The binder covers a surface of a glutathione S-transferase domain protein from the Terrabacteria group that consists mostly of loops, with a few helical residues alongside. Proline, isoleucine and aromatic side chains lie among acidic groups, offering both nonpolar and polar contacts.

Target sequence: MTEPLDRHAAGGLTFHLTPAEVWHRQANTDAYTPEAYPTDGFIHCTDGEANLLDVANRYYRADPRDYLVLDIDLSKVIAPVRYEDDNRIYPHIYGPLNPDAVVGIHRVKRDGNGAFVGVAGNG

Starting sequence of the 91-residue minibinder: MSEKKYKIEIIISLGSEALPFVIEVDTEEELKEALKIVKKYAEKFEEFIEKNKELLKKLLKDKNLAFNVFVFKGKKLIEAFMVVFAPKRDY

Folding the sequences together gives this model.
Amino acid sequence: MTEPLDRHAAGGLTFHLTPAEVWHRQANTDAYTPEAYPTDGFIHCTDGEANLLDVANRYYRADPRDYLVLDIDLSKVIAPVRYEDDNRIYPHIYGPLNPDAVVGIHRVKRDGNGAFVGVAGNG
Amino acid sequence: MSEKKYKIEIIISLGSEALPFVIEVDTEEELKEALKIVKKYAEKFEEFIEKNKELLKKLLKDKNLAFNVFVFKGKKLIEAFMVVFAPKRDY
């Protein structure tokens, strides 16, 4: 017997990349969705800082905006979470992100060529 | 006068295409009753997926087919669940 709710909560920390402006204009709301959400139907997340930087450089390098990393505690996420990749690196949040699941916010450093090179402050 | 306090959004989606349905109710009791019905339909959607899994895999290719439910109190998301048929992804 299965419930209609698909809860693949992995627990632990995952990371989400967003232009700072996209996060900030939603910071005083009860829900966050990234720019690609209407198209993708889920929120992209990445486990591991090295994997996150790889994603940043593969998919977001051309966007000159300042980016933030949101540290997300998956145990606090209300919407369903699924790992849909074989290596279980990329949890997908199927729905708006409740902001109280965000447990850290960091700026992403870029070099003179626009490449993402690190996350500011392991505070 | 009463204002609608709770909203259930049901989004049936195929890839990037979505059909939203909204149920608005005034009380927690009405919300619980409405959610019981919505959850039964989600279970039927799951049964449909399981019974037709090989055909859906052939027809849908890389597209998700999903039944998403989001429950709001005012503007605050308080509960969510889904039934989804989704391909493996690289990212």
């Amino acid at each position: 017997m299965t419930e209609p709710l698909d809860r693949h909560a992995a627990g632990g920390l995952t990371f989400h990349l967003t232009p700072a402006e996209v996060w900030h204009r939603q910071a005083n709301t009860d829900a966050y969705t990234p720019e690609a959400y209407p198209t993708d139907g889920f929120i992209h997340c990445t486990d591991g800082e090295a994997n996150l930087l790889d994603v940043a450089n593969r998919y977001y390098r051309a966007d000159p905006r300042d980016y933030l990393v949101l540290d997300i505690d998956l145990s606090k996420v209300i919407a369903p979470v699924r790992y849909e990749d074989d290596n279980r690196i990329y949890p997908h949040i199927y729905g708006p992100l409740n902001p109280d699941a965000v447990v850290g916010i960091h700026r992403v450093k870029r070099d003179g060529n626009g490449a993402f090179v690190g996350v500011a402050g392991n505070g | 006068m009463s204002e609608k306090k709770y909203k259930i959004e049901i989004i049936i989606s195929l890839g990037s295409e979505a059909l939203p349905f909204v149920i608005e109710v005034d009380t927690e009791e009405e919300l619980k009753e409405a959610l019981k019905i919505v959850k039964k339909y989600a279970e039927k959607f799951e049964e449909f997926i399981e019974k037709n899994k090989e055909l859906l895999k052939k027809l849908l290719k890389d597209k998700n087919l999903a039944f998403n439910v989001f429950v709001f109190k005012g503007k605050k998301l308080i509960e969510a669940f889904m039934v989804v048929f989704a391909p493996k992804r690289d990212y």

All structures here are computed, and every statement about binding rests on a prediction of the interface rather than a measurement.

In the starting model, the binder's third and fourth strands lie across target Ile78 to Arg82 and Tyr94 to Pro96. Near the binder's C-terminus, Arg89 forms a salt bridge and a backbone hydrogen bond with target Glu84. Binder Tyr91 sits among target His44, Val55, Tyr59 and Tyr90, and hydrogen-bonds to target Tyr60 and His92. Each mutant carries one edit to the binder and is compared with the template, meaning the best design up to that point.

## Mutant 1: K88R

Binder Lys88, in the C-terminal loop, forms a salt bridge with target Asp86. The predicted affinity of the K88R mutant comes out about even with that of the template, so lysine stays. Arginine makes the same salt bridge, which suggests that either positive side chain can serve this acidic partner.

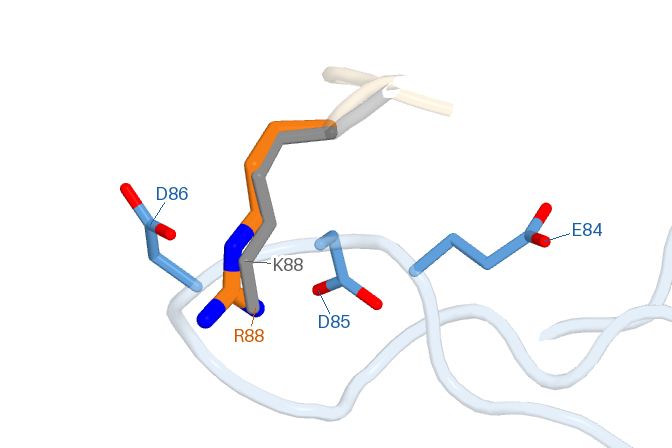
K88R is shown near target Glu84, Asp85 and Asp86, with the old side chain gray, the new one orange and the target's residues blue. The close-ups each come from a single predicted structure, whose polar contacts are dashed; the text counts only contacts that most of the models share.

## Mutant 2: L77W

Binder Leu77, on the fourth strand, rests against target Ile78 and Pro96. L77W is predicted to weaken binding severely and is discarded. The mutant cannot be placed reliably on the target, so its contacts are unknown. A plausible reading is that the rigid indole ring is too large for a space that accommodates leucine.

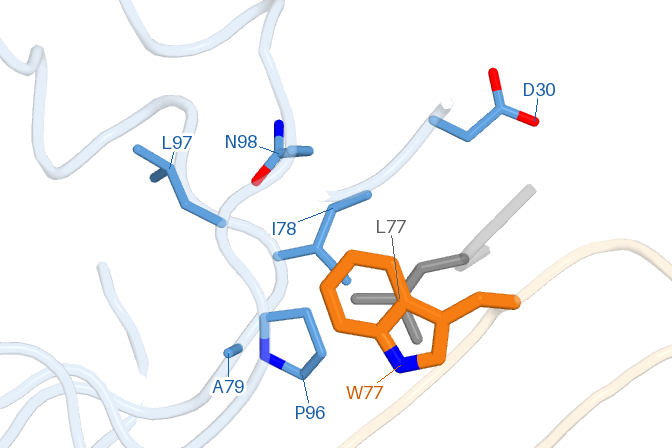
L77W is shown with target Asp30, Ile78, Ala79, Pro96, Leu97 and Asn98.

## Mutant 3: A80V

Binder Ala80, further along the fourth strand, contacts target Ile78 and Ala79. Following A80V, computed affinity falls far below that of the template, and alanine is retained. The modelling yields no trustworthy arrangement of the complex. Valine is also nonpolar but branches close to the backbone, so the likely problem is a lack of room where the strand meets the target.

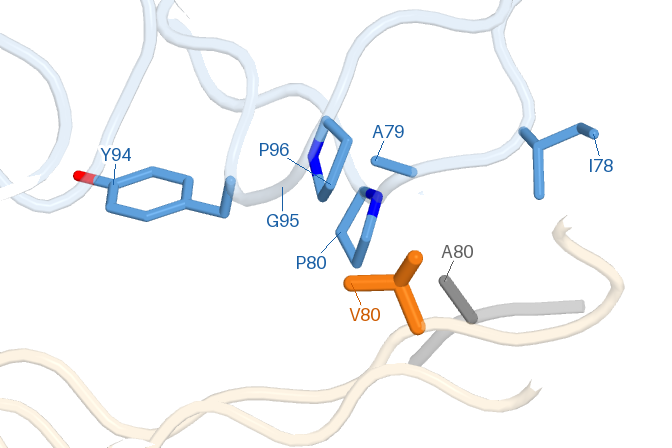
A80V is shown beside target Ile78 to Pro80 and Tyr94 to Pro96.

## Mutant 4: E46D

Binder Glu46 lies in the first helix and has no persistent contact with the target. The predicted effect of E46D on binding is essentially null, and the template is unchanged. Aspartate only grazes target Thr2. Shortening a side chain while keeping its charge probably matters little this far out on the edge of the interface.

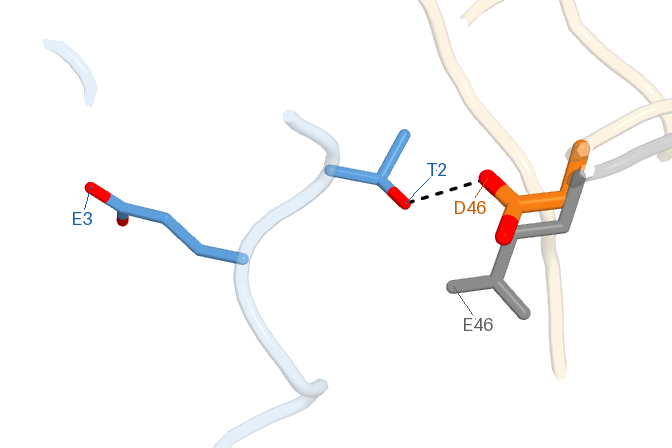
E46D is shown near target Thr2 and Glu3.

## Mutant 5: K76H

Binder Lys76, on the fourth strand, lies against target Asp30. With K76H, the target is expected to be held more weakly, so the edit is dropped. Histidine keeps the contact and adds a hydrogen bond to target Asp30, which on its own would not explain a decline. One possibility is that a largely neutral histidine gives up the attraction between lysine's positive charge and the carboxylate.

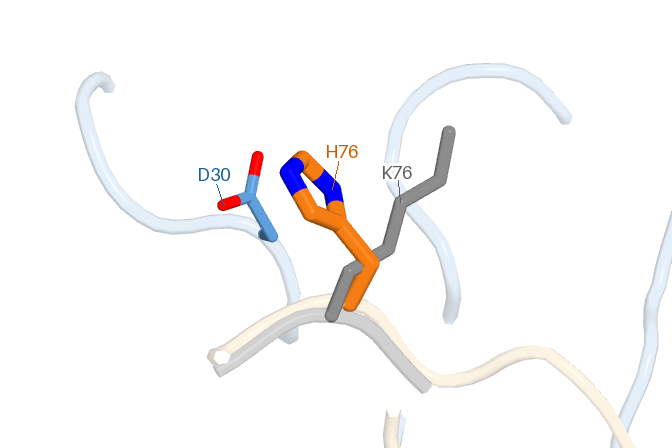
K76H is shown next to target Asp30.

## Mutant 6: E79G

Binder Glu79, also on the fourth strand, makes only glancing contact with target Ile78. E79G is predicted to be beneficial for binding, and this mutant becomes the template. Glycine is similarly marginal to target Ile78, while neighboring binder Ala80 loses its contact with target Ala79. These contacts do not account for the gain. Removing a charge near a nonpolar residue, or letting the strand settle differently, might contribute.

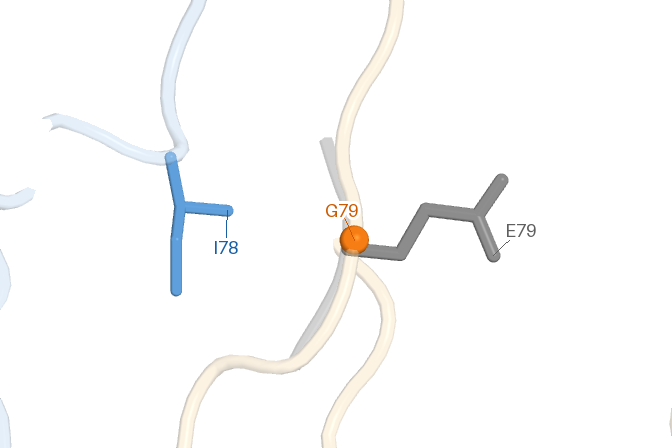
E79G is shown next to target Ile78.

## Mutant 7: A80D

In the template that now carries Gly79, binder Ala80 contacts target Ile78. The modelled affinity of the A80D mutant comes out far behind, and the edit is rejected. As with valine, no dependable bound structure emerges. Both replacements are larger than alanine, so crowding is the simplest shared explanation. Aspartate may carry the further cost of burying a charge against nonpolar surface.

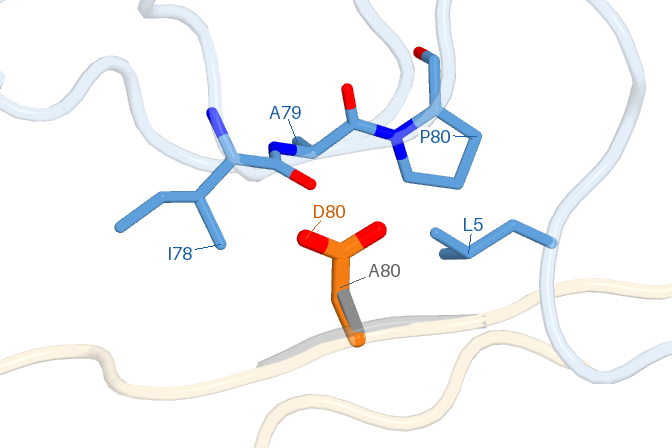
A80D, superimposed on the template's pose, is shown with target Leu5, Ile78, Ala79 and Pro80.

## Mutant 8: K39L

Binder Lys39 belongs to the first helix and does not consistently reach the target. K39L weakens predicted binding and is not carried forward. Leucine makes no lasting contact either, so the interface offers no direct explanation. The exchange of a charged side chain for a hydrophobic one may instead affect the binder's own fold or its overall charge.

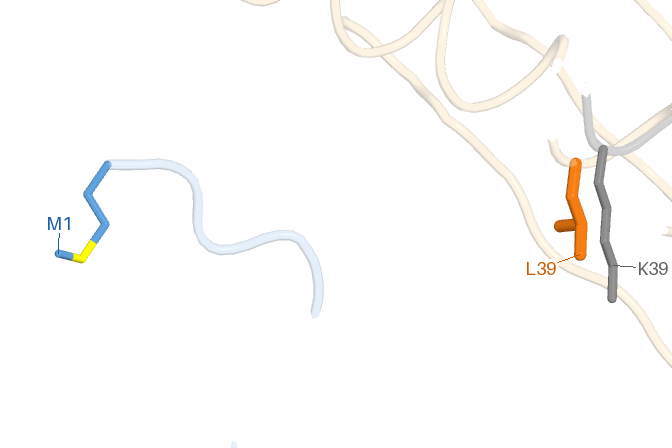
K39L is shown with target Met1.

## Mutant 9: N68Q

Binder Asn68, on the third strand, just brushes target Tyr94. Computed affinity increases following N68Q, and the edit joins E79G in the template. Glutamine forms a hydrogen bond to the backbone of target Tyr94. It has the same amide group as asparagine on a chain longer by one methylene, and that extra reach probably brings the amide within bonding distance.

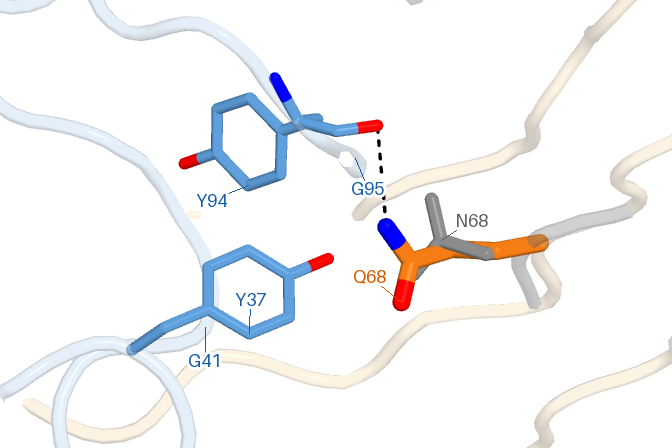
N68Q is shown with target Tyr37, Gly41, Tyr94 and Gly95.

## Mutant 10: F70M

Binder Phe70, on the third strand, spans target Tyr94, Gly95 and Pro96. The predicted effect of F70M is strongly unfavorable, and phenylalanine stays. Methionine retains contact with target Pro96 but loses Tyr94 and Gly95. Binder Ala80 regains target Ala79, evidently without making up the difference. A flat ring seems suited to this stretch because glycine leaves the backbone exposed, and a narrow, flexible chain covers less of it.

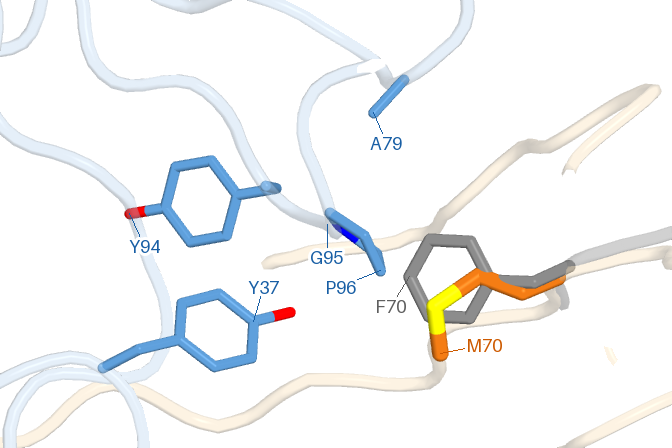
F70M is shown with target Tyr37, Ala79, Tyr94, Gly95 and Pro96.

## Mutant 11: K75Q

Binder Lys75, in the loop leading into the fourth strand, leans on target Asp30. With K75Q, the target is expected to be held about equally tightly, and the template keeps lysine. Glutamine has only a faint contact with target Asp30. Neither the charge nor the closer contact appears to contribute much here, in contrast to the sensitivity at neighboring binder position 76.

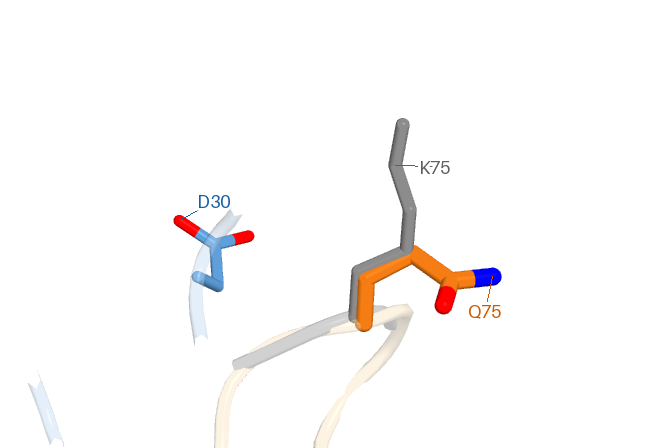
K75Q is shown next to target Asp30.

## Mutant 12: F72W

Binder Phe72, on the third strand, has no regular partner on the target. F72W is likely, by prediction, to benefit binding, and it enters the template alongside E79G and N68Q. Tryptophan reaches target Ala31 and Pro96. The larger ring probably bridges a gap that phenylalanine leaves open and buries more nonpolar surface. The same residue fares very differently at binder position 77, where leucine already meets the target.

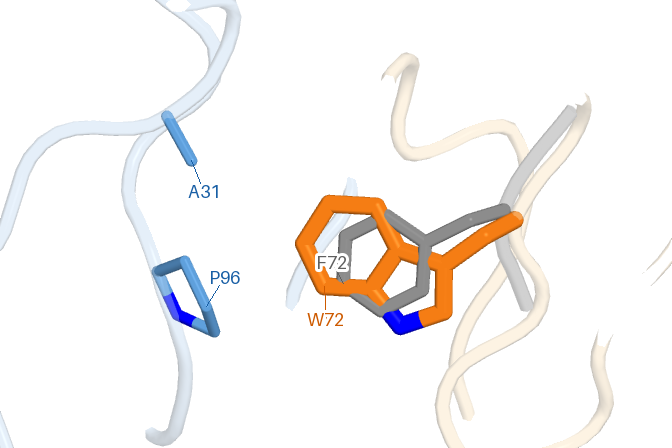
F72W is shown with target Ala31 and Pro96.

## Mutant 13: N64H

Binder Asn64, in a loop before the third strand, hydrogen-bonds to target Tyr94. The N64H mutant comes out roughly level with the template in predicted affinity and is not adopted. Histidine gives up the hydrogen bond but lies against target Gly41, Phe42 and Tyr94, and binder Arg89 gains a side-on contact with target Glu84. The added packing may roughly offset the lost polar interaction.

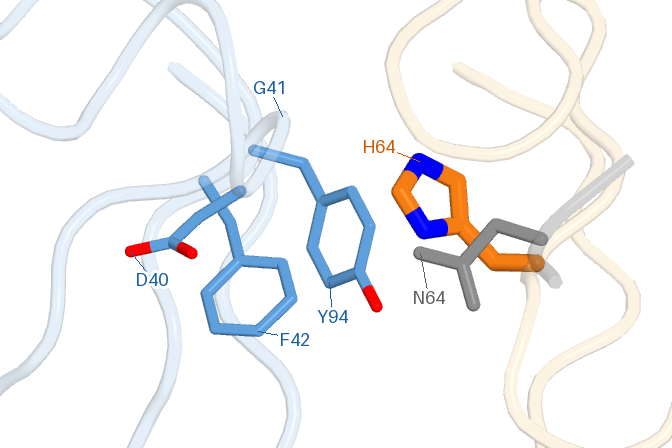
N64H is shown with target Asp40, Gly41, Phe42 and Tyr94.

## Mutant 14: D90E

Binder Asp90 sits between Arg89 and Tyr91 in the C-terminal loop and only skims target Tyr90. D90E leaves modelled binding essentially unchanged, so aspartate remains. Glutamate makes slight contact with target Asp85 and Tyr90. Unlike its closely engaged neighbors, this residue seems to contribute little through its side chain, and extra length finds no useful partner.

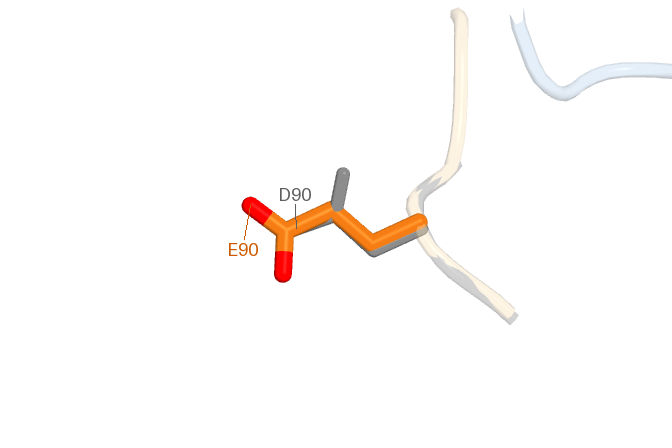
D90E is shown alone, with no target residue close enough to be drawn.

## Mutant 15: S16Q

Binder Ser16 lies in a loop that, in the current template, lightly touches the target's helical Pro38 and Thr39. Predicted affinity is maintained following S16Q, and the template stays as it is. Glutamine makes firmer contact with target Thr39 but forms no hydrogen bond. A modest contact by a flexible polar chain at the rim probably adds too little to matter.

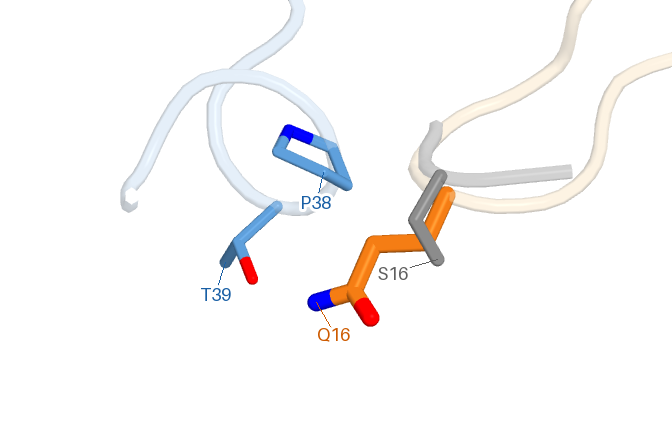
S16Q is shown with target Pro38 and Thr39.

## Mutant 16: F81S

Binder Phe81, on the fourth strand, rests against target Pro4. The computed effect of F81S on binding is close to null, and phenylalanine is kept. Serine loses target Pro4 and only grazes target Pro80, while binder Ala80 regains contact with target Ala79. The ring's contact with the target's N-terminal segment thus appears dispensable, or else is offset by a small adjustment of the strand.

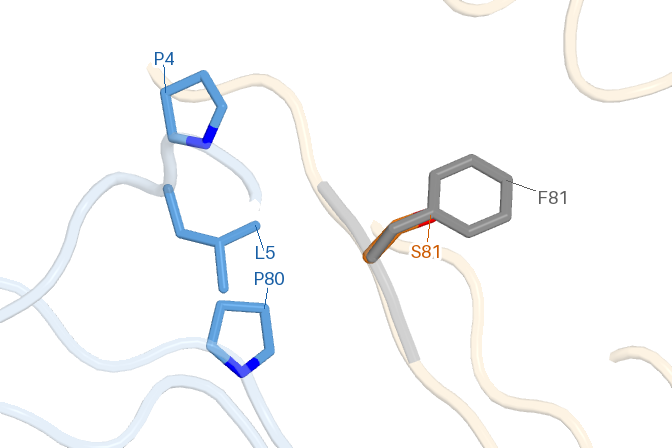
F81S is shown with target Pro4, Leu5 and Pro80.

## The final design

The best design overall is N68Q+F72W+E79G. Its predicted binding is far better than that of the starting design, and its interface is modelled with confidence.

Final sequence: MSEKKYKIEIIISLGSEALPFVIEVDTEEELKEALKIVKKYAEKFEEFIEKNKELLKKLLKDKNLAFQVFVWKGKKLIGAFMVVFAPKRDY

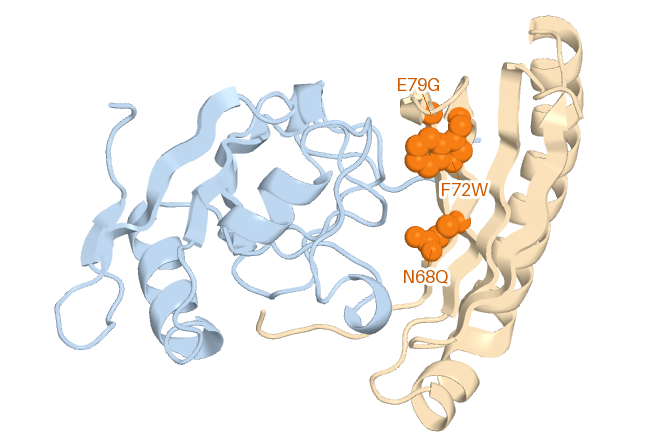
The whole final complex is shown with the target pale blue, the binder pale orange and the side chains that differ from the start as orange spheres.

## What the target favors

The predictions favor close coverage of target Tyr94 to Pro96 by the binder's third strand. This calls for an aromatic ring at binder position 70, a larger ring at 72 that reaches target Ala31 and Pro96, and an amide at 68 long enough to bond to the backbone of target Tyr94. Against target Ile78, they favor a fourth strand with limited bulk: leucine at 77, alanine at 80 and, for reasons that remain unclear, glycine at 79. Lysine is preferred to histidine at binder position 76, and either lysine or arginine at 88 pairs with target Asp86.

Binder Met82, Val84, Arg89 and Tyr91 keep their contacts from the starting model to the final one, supplying nonpolar packing, a salt bridge and hydrogen bonds. None is edited, so their importance is inferred from structure alone. Binder positions 16, 46, 64, 75, 81 and 90 tolerate the replacements tried, without predicted gain.

The predictions argue most strongly against enlarging binder residues 77 or 80 and against losing the ring at 70. They also disfavor leucine at binder position 39, even though it lies outside the direct contacts.